The target was a bacterial UspA domain-containing protein.

Target sequence: MFPCSEGGRTMYKKILFCTCLTEYCEHVFQFSLNMARENGARLWIYHGLGRLNMAQDETEEEIRKAEARVIDAYVDTMKGEGFDNYSINVSDGDVVSEIVKLARNADVDLIIMGTGTTVPMQAGEDVRVGPLGSVTMDTLLWSPCPVLVIPPALVPGLTRR

Starting nanobody, numbered sequentially along the chain: QVQLVESGGGLVQAGDSLRLSCAASGRIFSTYTVAWFRQAPGKEREFVAAIGRSDGTTYYADSVRGRFTISKDNAKNTVNLRMNSLKSEDTAIYYCAASPWYLGSGYDAEENYFYWGQGTQVTVSS

All structures and outcomes here were computed, with each verdict resting on a predicted interface rather than a laboratory measurement.

The first round made the replacement Phe114Gly in the binder's CDR3, where the phenyl ring rested against the target's Trp44, Asn105 and Ala106. This was expected to reduce affinity sharply. The model could no longer place the binder with confidence, probably because glycine left nothing to cover that patch. The starting design remained the baseline.

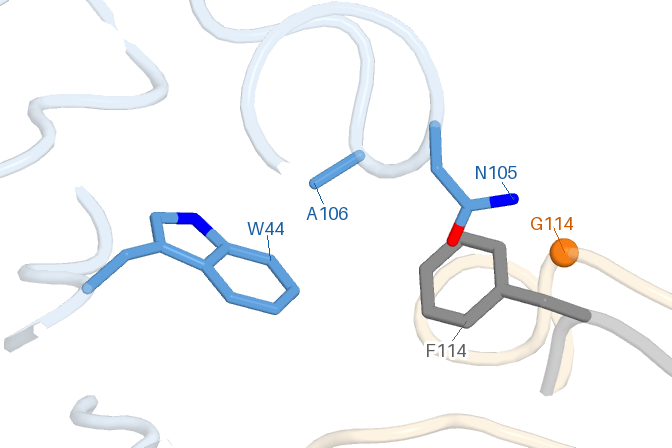
Phe114Gly beside the target's Trp44, Asn105 and Ala106, with the old side chain gray, the new one orange and target residues blue. In every panel, a dashed line is a polar contact in that particular model; only those that persist from model to model count as bonds in the text.

Next came Ser105Ala, also in CDR3. The serine lay against the target's Asp84 and hydrogen-bonded to it and to Arg42, using both backbone and hydroxyl. Alanine was expected to reduce affinity and was dropped. It made no lasting contact, and the binder's Gly104 lost its backbone bond to the target's Tyr86, although Ser30 in CDR1 gained a bond to the target's Glu60. The loss of backbone bonds suggested that alanine had unsettled this stretch of the loop.

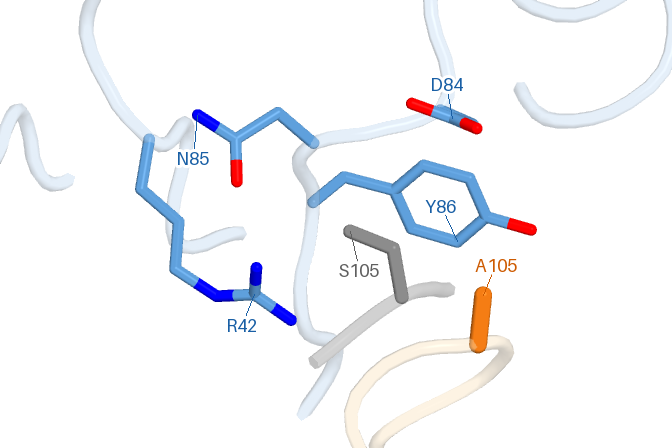
Ser105Ala with the target's Arg42, Asp84, Asn85 and Tyr86.

Phe114Asp put a carboxylate in place of the binder's ring on the target's Trp44, Asn105 and Ala106. A large reduction in affinity was expected, and the baseline stood. No reliable binding arrangement emerged. A short, charged side chain is costly to remove from water and was probably a poor substitute for a broad nonpolar surface.

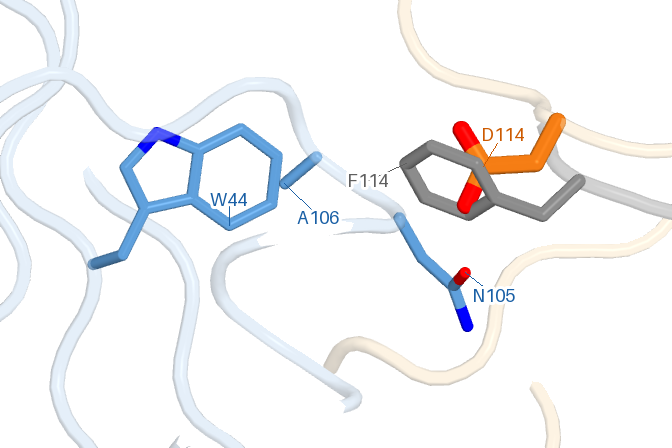
Phe114Asp with the target's Trp44, Asn105 and Ala106.

The fourth round tried Gly52Arg in CDR2, at a position with no regular target contact. It was expected to enhance affinity and became the baseline. The arginine made no lasting contact either, but its surroundings shifted. In CDR1, Phe29 settled against the target's Glu60 and Ile63, and Thr31 against Glu67, while the binder's Arg53 and Ser54 lost their salt bridge and hydrogen bond to Glu67. The benefit was presumably indirect, perhaps through loop shape or added positive charge near an acidic helix.

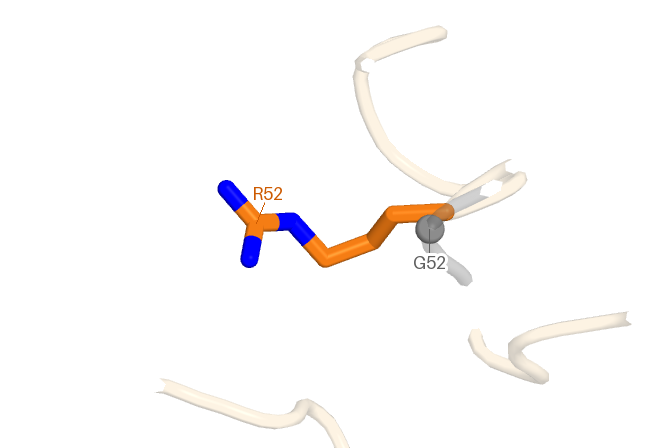
Gly52Arg, with no target residue near enough to be drawn.

Phe114Tyr added a hydroxyl to the binder's ring, which now lay on the target's Asn105 and Ala106. The replacement was expected to reduce affinity and was not kept. Tyrosine held on to Asn105 alone, and the new CDR1 contacts gave way to the earlier CDR2 bonds with Glu67. Even one extra polar group seemed to fit this site poorly.

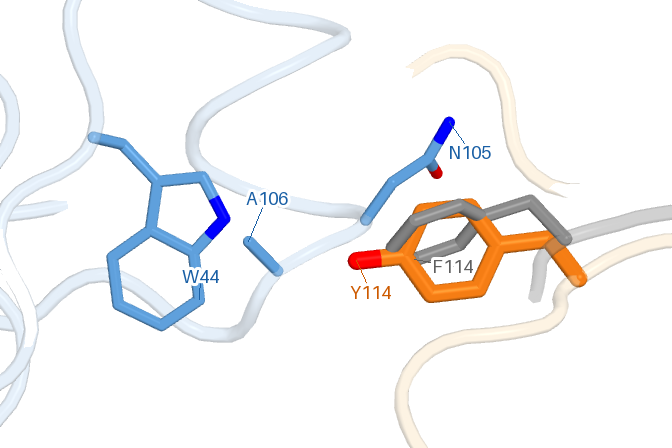
Phe114Tyr with the target's Trp44, Asn105 and Ala106.

Pro100Asp changed a CDR3 residue whose backbone hydrogen-bonded to the target's Asn89. Affinity was expected to stay about the same, so proline stayed for the time being. Aspartate made the same bond, which plausibly explained the tolerance: a main-chain contact need not depend on the side chain.

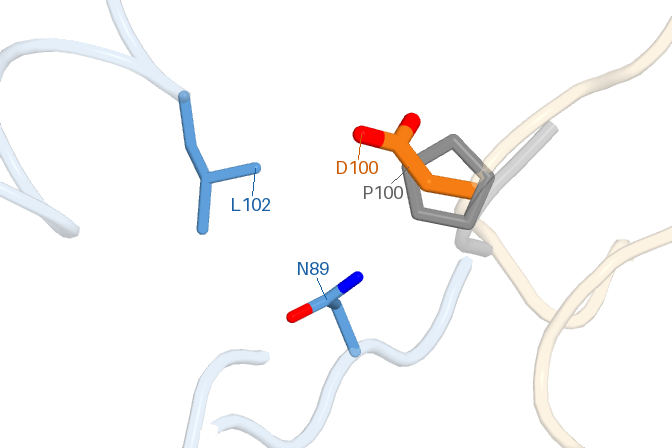
Pro100Asp with the target's Asn89 and Leu102.

Round seven introduced Gly104Arg in CDR3, where glycine paired backbone to backbone with the target's Tyr86. Arginine was expected to reduce affinity severely and was discarded. The prediction gave no dependable complex to inspect. Glycine can approach a strand closely and adopt backbone angles that other residues resist, and either property may have been needed.

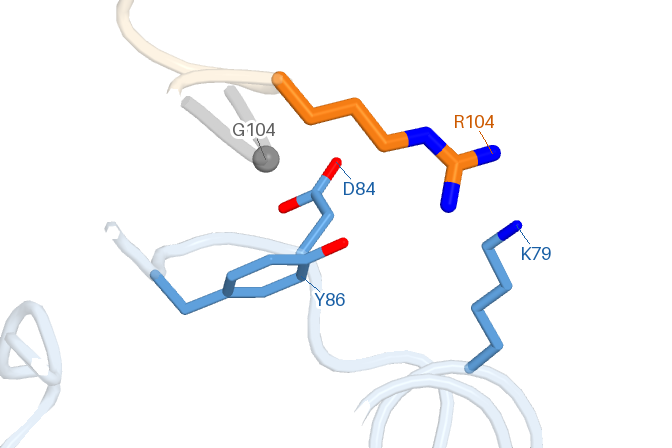
Gly104Arg, overlaid on the earlier design's pose, with the target's Lys79, Asp84 and Tyr86.

Next door, Leu103Ser replaced a binder side chain that only brushed the target's Arg42, Tyr86 and Ser87. Little change in affinity was expected, and leucine was retained. Serine hydrogen-bonded to Arg42 and Ser87 and nestled against the latter. Elsewhere the binder's Ser54 regained its bond to Glu67, while Phe29 and Thr31 lost their contacts. The gains and losses may have cancelled, and new hydrogen bonds often earn little when they merely replace bonds to water.

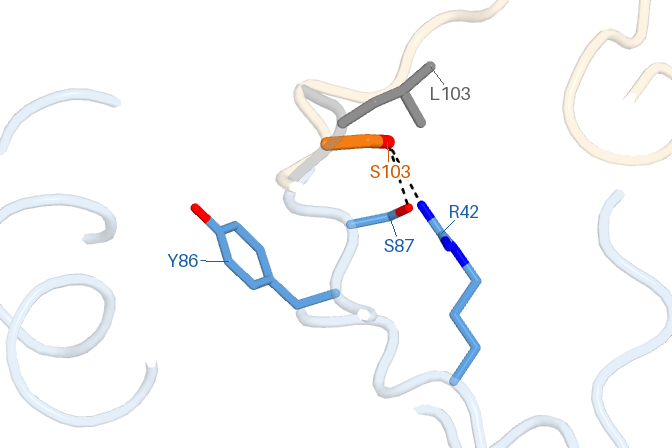
Leu103Ser with the target's Arg42, Tyr86 and Ser87.

Tyr102Pro altered a CDR3 residue that lay against the target's Glu67, Ile71, Tyr86 and Ile88 and shared a backbone hydrogen bond with Ile88. The expected result was a steep reduction in affinity, leaving the baseline unchanged. The binder's position became uncertain. Proline lacks both the aromatic ring and a backbone NH, so it probably undermined packing and strand pairing together.

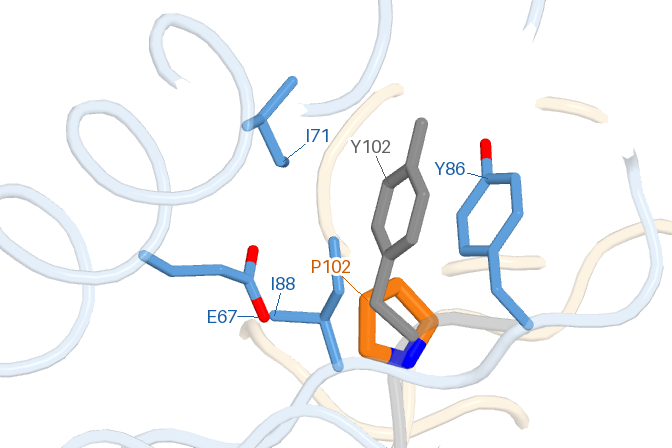
Tyr102Pro, overlaid on the earlier design's pose, with the target's Glu67, Ile71, Tyr86 and Ile88.

The tenth round tested Glu110Ala, at a CDR3 position that did not consistently touch the target. It was expected to leave affinity essentially unchanged and was not adopted. Alanine also stayed clear, the likely reason it mattered so little. Contacts with the target's Glu60 and Glu67 passed from the binder's Phe29 and Thr31 to Ile28 and Arg53, suggesting that these loops had several comparable ways to meet the helix.

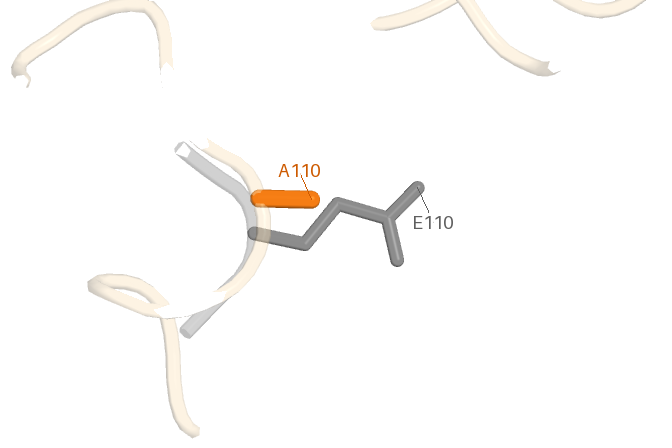
Glu110Ala, with no target residue within drawing range.

Thr31Ser and Pro100Asp were then made together. The binder's threonine rested on the target's Glu67, and its proline had the backbone bond to Asn89. The pair was expected to enhance affinity, and both entered the baseline. Ser31 made no persistent contact, Asp100 only grazed the target's Ile88, Asn89 and Leu102, and the binder's Phe29 left the helix, so the contacts did not explain the gain. Since Pro100Asp alone had been neutral, the benefit probably came from Thr31Ser or from the combination.

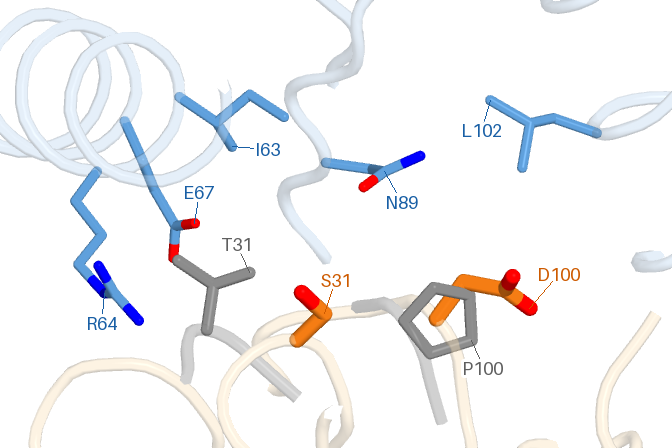
Thr31Ser and Pro100Asp with the target's Ile63, Arg64, Glu67, Asn89 and Leu102.

Round twelve combined Asp100Pro with Gly104Ser. The binder's aspartate lightly touched the target's Ile88, Asn89 and Leu102, while its glycine bonded to the backbone of Tyr86. Together they were expected to reduce affinity, and neither was kept. Proline leaned on Leu102, and serine kept the backbone pairing, packed against Tyr86 and added bonds to the main chain of Asp84 and Tyr86. However, the binder's Ser105 lost its backbone pairing with Asp84, and Phe114 lost touch with the target's Trp44. A side chain at 104 may have displaced the loop, though the two effects could not be separated.

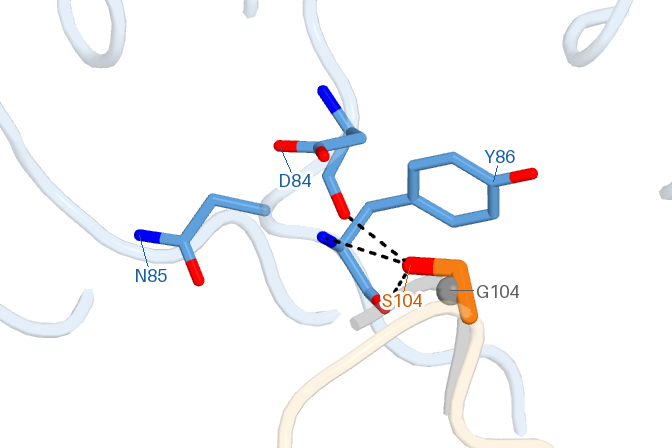
Gly104Ser with the target's Asp84, Asn85 and Tyr86.

Gly104Pro placed a rigid ring where the binder's backbone bonded to the target's Tyr86. It was expected to reduce affinity, so glycine stayed. Proline pressed against Tyr86 but lost the hydrogen bond, as might follow from its missing NH. The binder's Tyr102 also came away from Tyr86, and Ser105 lost its packing and backbone pairing with Asp84, suggesting a disturbance that spread along the loop.

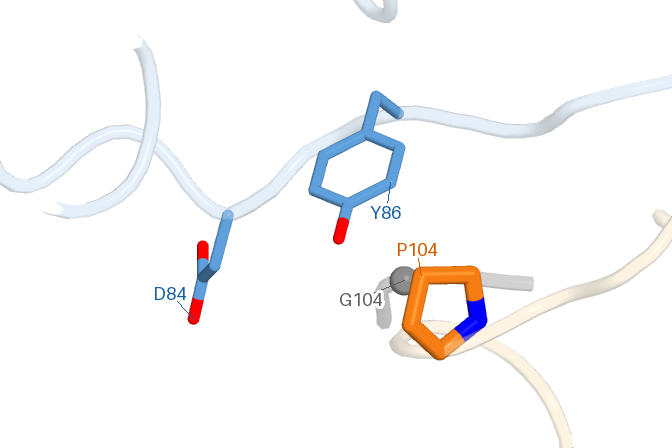
Gly104Pro with the target's Asp84 and Tyr86.

Ser54Tyr in CDR2 was paired with Ser105Gly in CDR3. In the baseline, Ser54 hydrogen-bonded to the target's Glu67, and Ser105 held Arg42 and Asp84 through backbone and hydroxyl. This combination was expected to enhance affinity and was carried forward. Tyr54 lay along the target's Ile63, Arg64 and Glu67 and hydrogen-bonded to Glu60, while the binder's Arg53 gained packing on Glu67. Gly105 kept both backbone bonds, which alanine had lost, so the hydroxyl appeared dispensable. Broader coverage of the helix and a more pliable CDR3 were both plausible contributors, but neither replacement was tested alone.

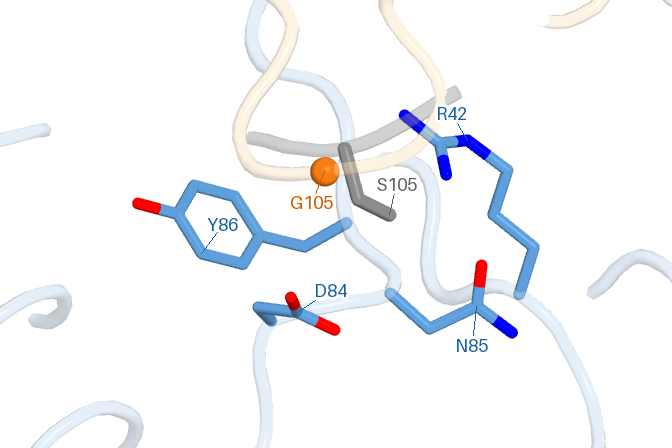
Ser105Gly with the target's Arg42, Asp84, Asn85 and Tyr86.

Gly104Pro was tried on this new baseline, where the binder's glycine still paired with the target's Tyr86. Here it was expected to reduce affinity greatly, and it was set aside. Proline again traded the hydrogen bond for packing. In CDR2, Arg53 and Tyr54 both stopped packing on the target's Glu67, and Arg53 lost a bond to the backbone of Val90. A misfit in CDR3 apparently loosened the hold of another loop.

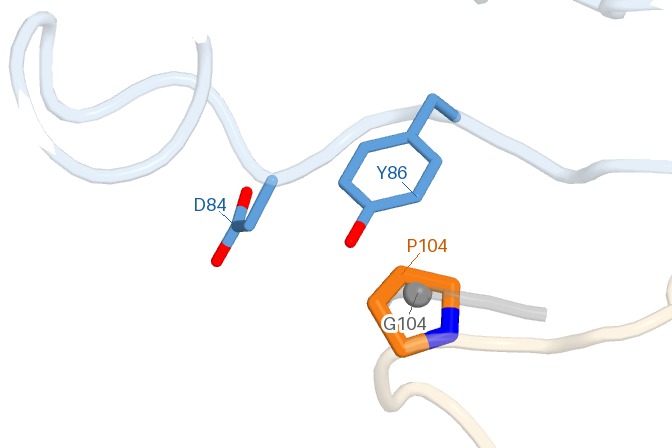
Gly104Pro with the target's Asp84 and Tyr86.

Round sixteen joined Arg53Ala to Gly104Val. The binder's arginine lay against the target's Glu67, formed a salt bridge with it and bonded to the backbone of Val90, while the glycine paired with Tyr86. Affinity was expected to fall drastically, and the baseline held. The model found no convincing placement. Alanine could not supply arginine's charge or reach, and branched valine may have crowded the strand, but their shares of the loss were unknown.

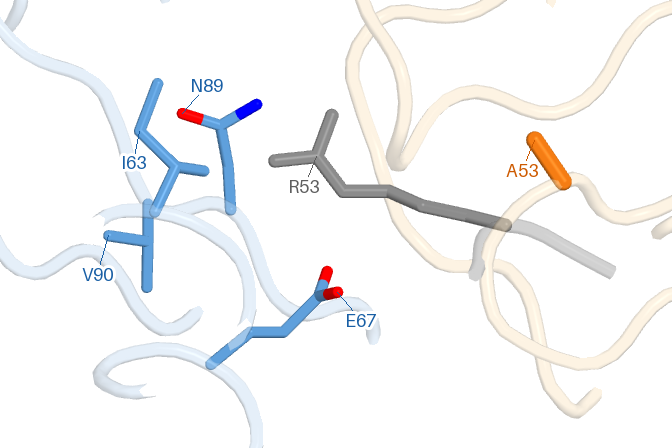
Arg53Ala with the target's Ile63, Glu67, Asn89 and Val90.

Asp100Ser and Tyr102Ile followed, both in CDR3. The aspartate's backbone bonded to the target's Asn89, and the tyrosine covered Ile71, Tyr86 and Ile88 while pairing with the Ile88 backbone. A reduction in affinity was expected, and the pair was left behind. Serine added a second bond to Asn89. Isoleucine kept its hold on Ile88 and touched Glu67, but missed Ile71 and Tyr86. The binder's Tyr54 shifted from Ile63 toward Ala68 and Ile71, and Arg53 stopped packing on Glu67. Losing the aromatic ring was a plausible cause, though it was not isolated.

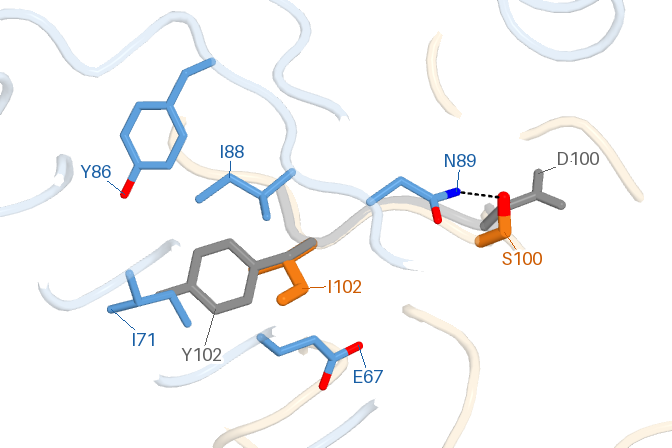
Asp100Ser and Tyr102Ile with the target's Glu67, Ile71, Tyr86, Ile88 and Asn89.

Tyr102Ala and Gly104Ala changed the binder residues that paired with the backbones of the target's Ile88 and Tyr86, the tyrosine also packing on those two and on Ile71. The double replacement was expected to reduce affinity and was not retained. The binder docked differently, with Ala102 only skimming the target's Ile63 and Glu67, and Ala104 resting on Glu67. Removing the ring while adding a methyl at 104 probably made the original strand pairing less favorable.

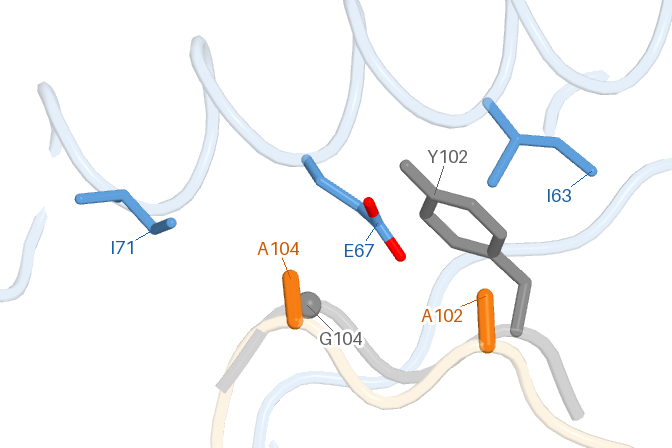
Tyr102Ala and Gly104Ala, with the old binder overlaid on the new pose, beside the target's Ile63, Glu67 and Ile71.

The best design was therefore the one from round fourteen, carrying Thr31Ser, Gly52Arg, Ser54Tyr, Pro100Asp and Ser105Gly. It had a confidently modelled interface and was expected to have much higher affinity than the starting nanobody.

Final sequence: QVQLVESGGGLVQAGDSLRLSCAASGRIFSSYTVAWFRQAPGKEREFVAAIRRYDGTTYYADSVRGRFTISKDNAKNTVNLRMNSLKSEDTAIYYCAASDWYLGGGYDAEENYFYWGQGTQVTVSS

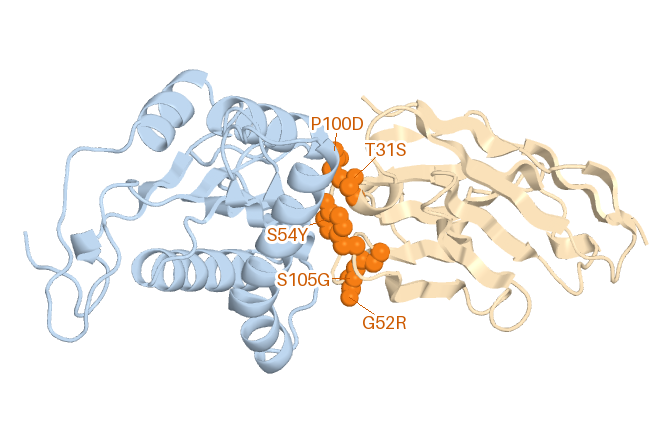
The whole final complex, with the target pale blue, the binder pale orange and side chains that differ from the start shown as orange spheres.

For this target, the predictions favored a CDR3 whose backbone ran along the strand around Tyr86 and Ile88, with bonds from binder positions 100, 102, 104 and 105. Glycine was preferred at 104, where every design with another residue fared worse, and glycine or serine suited 105 better than alanine. Aromatic side chains supplied the packing: Tyr102 on the target's Ile71, Tyr86 and Ile88, Phe114 on Trp44, Asn105 and Ala106, and Trp101, which was never varied, between Trp44, Leu102 and the strand.

Along the target's acidic helix, the favored design placed the binder's Arg53 against Glu67, Tyr54 across the helix face and Arg27 in a salt bridge with Glu60, with Arg52 apparently helping indirectly. Binder positions 100, 103 and 110 tolerated the single replacements tried. The predictions argued against proline at 102 or 104, a smaller residue in place of Tyr102, and a tiny, charged or hydroxyl-bearing replacement for Phe114.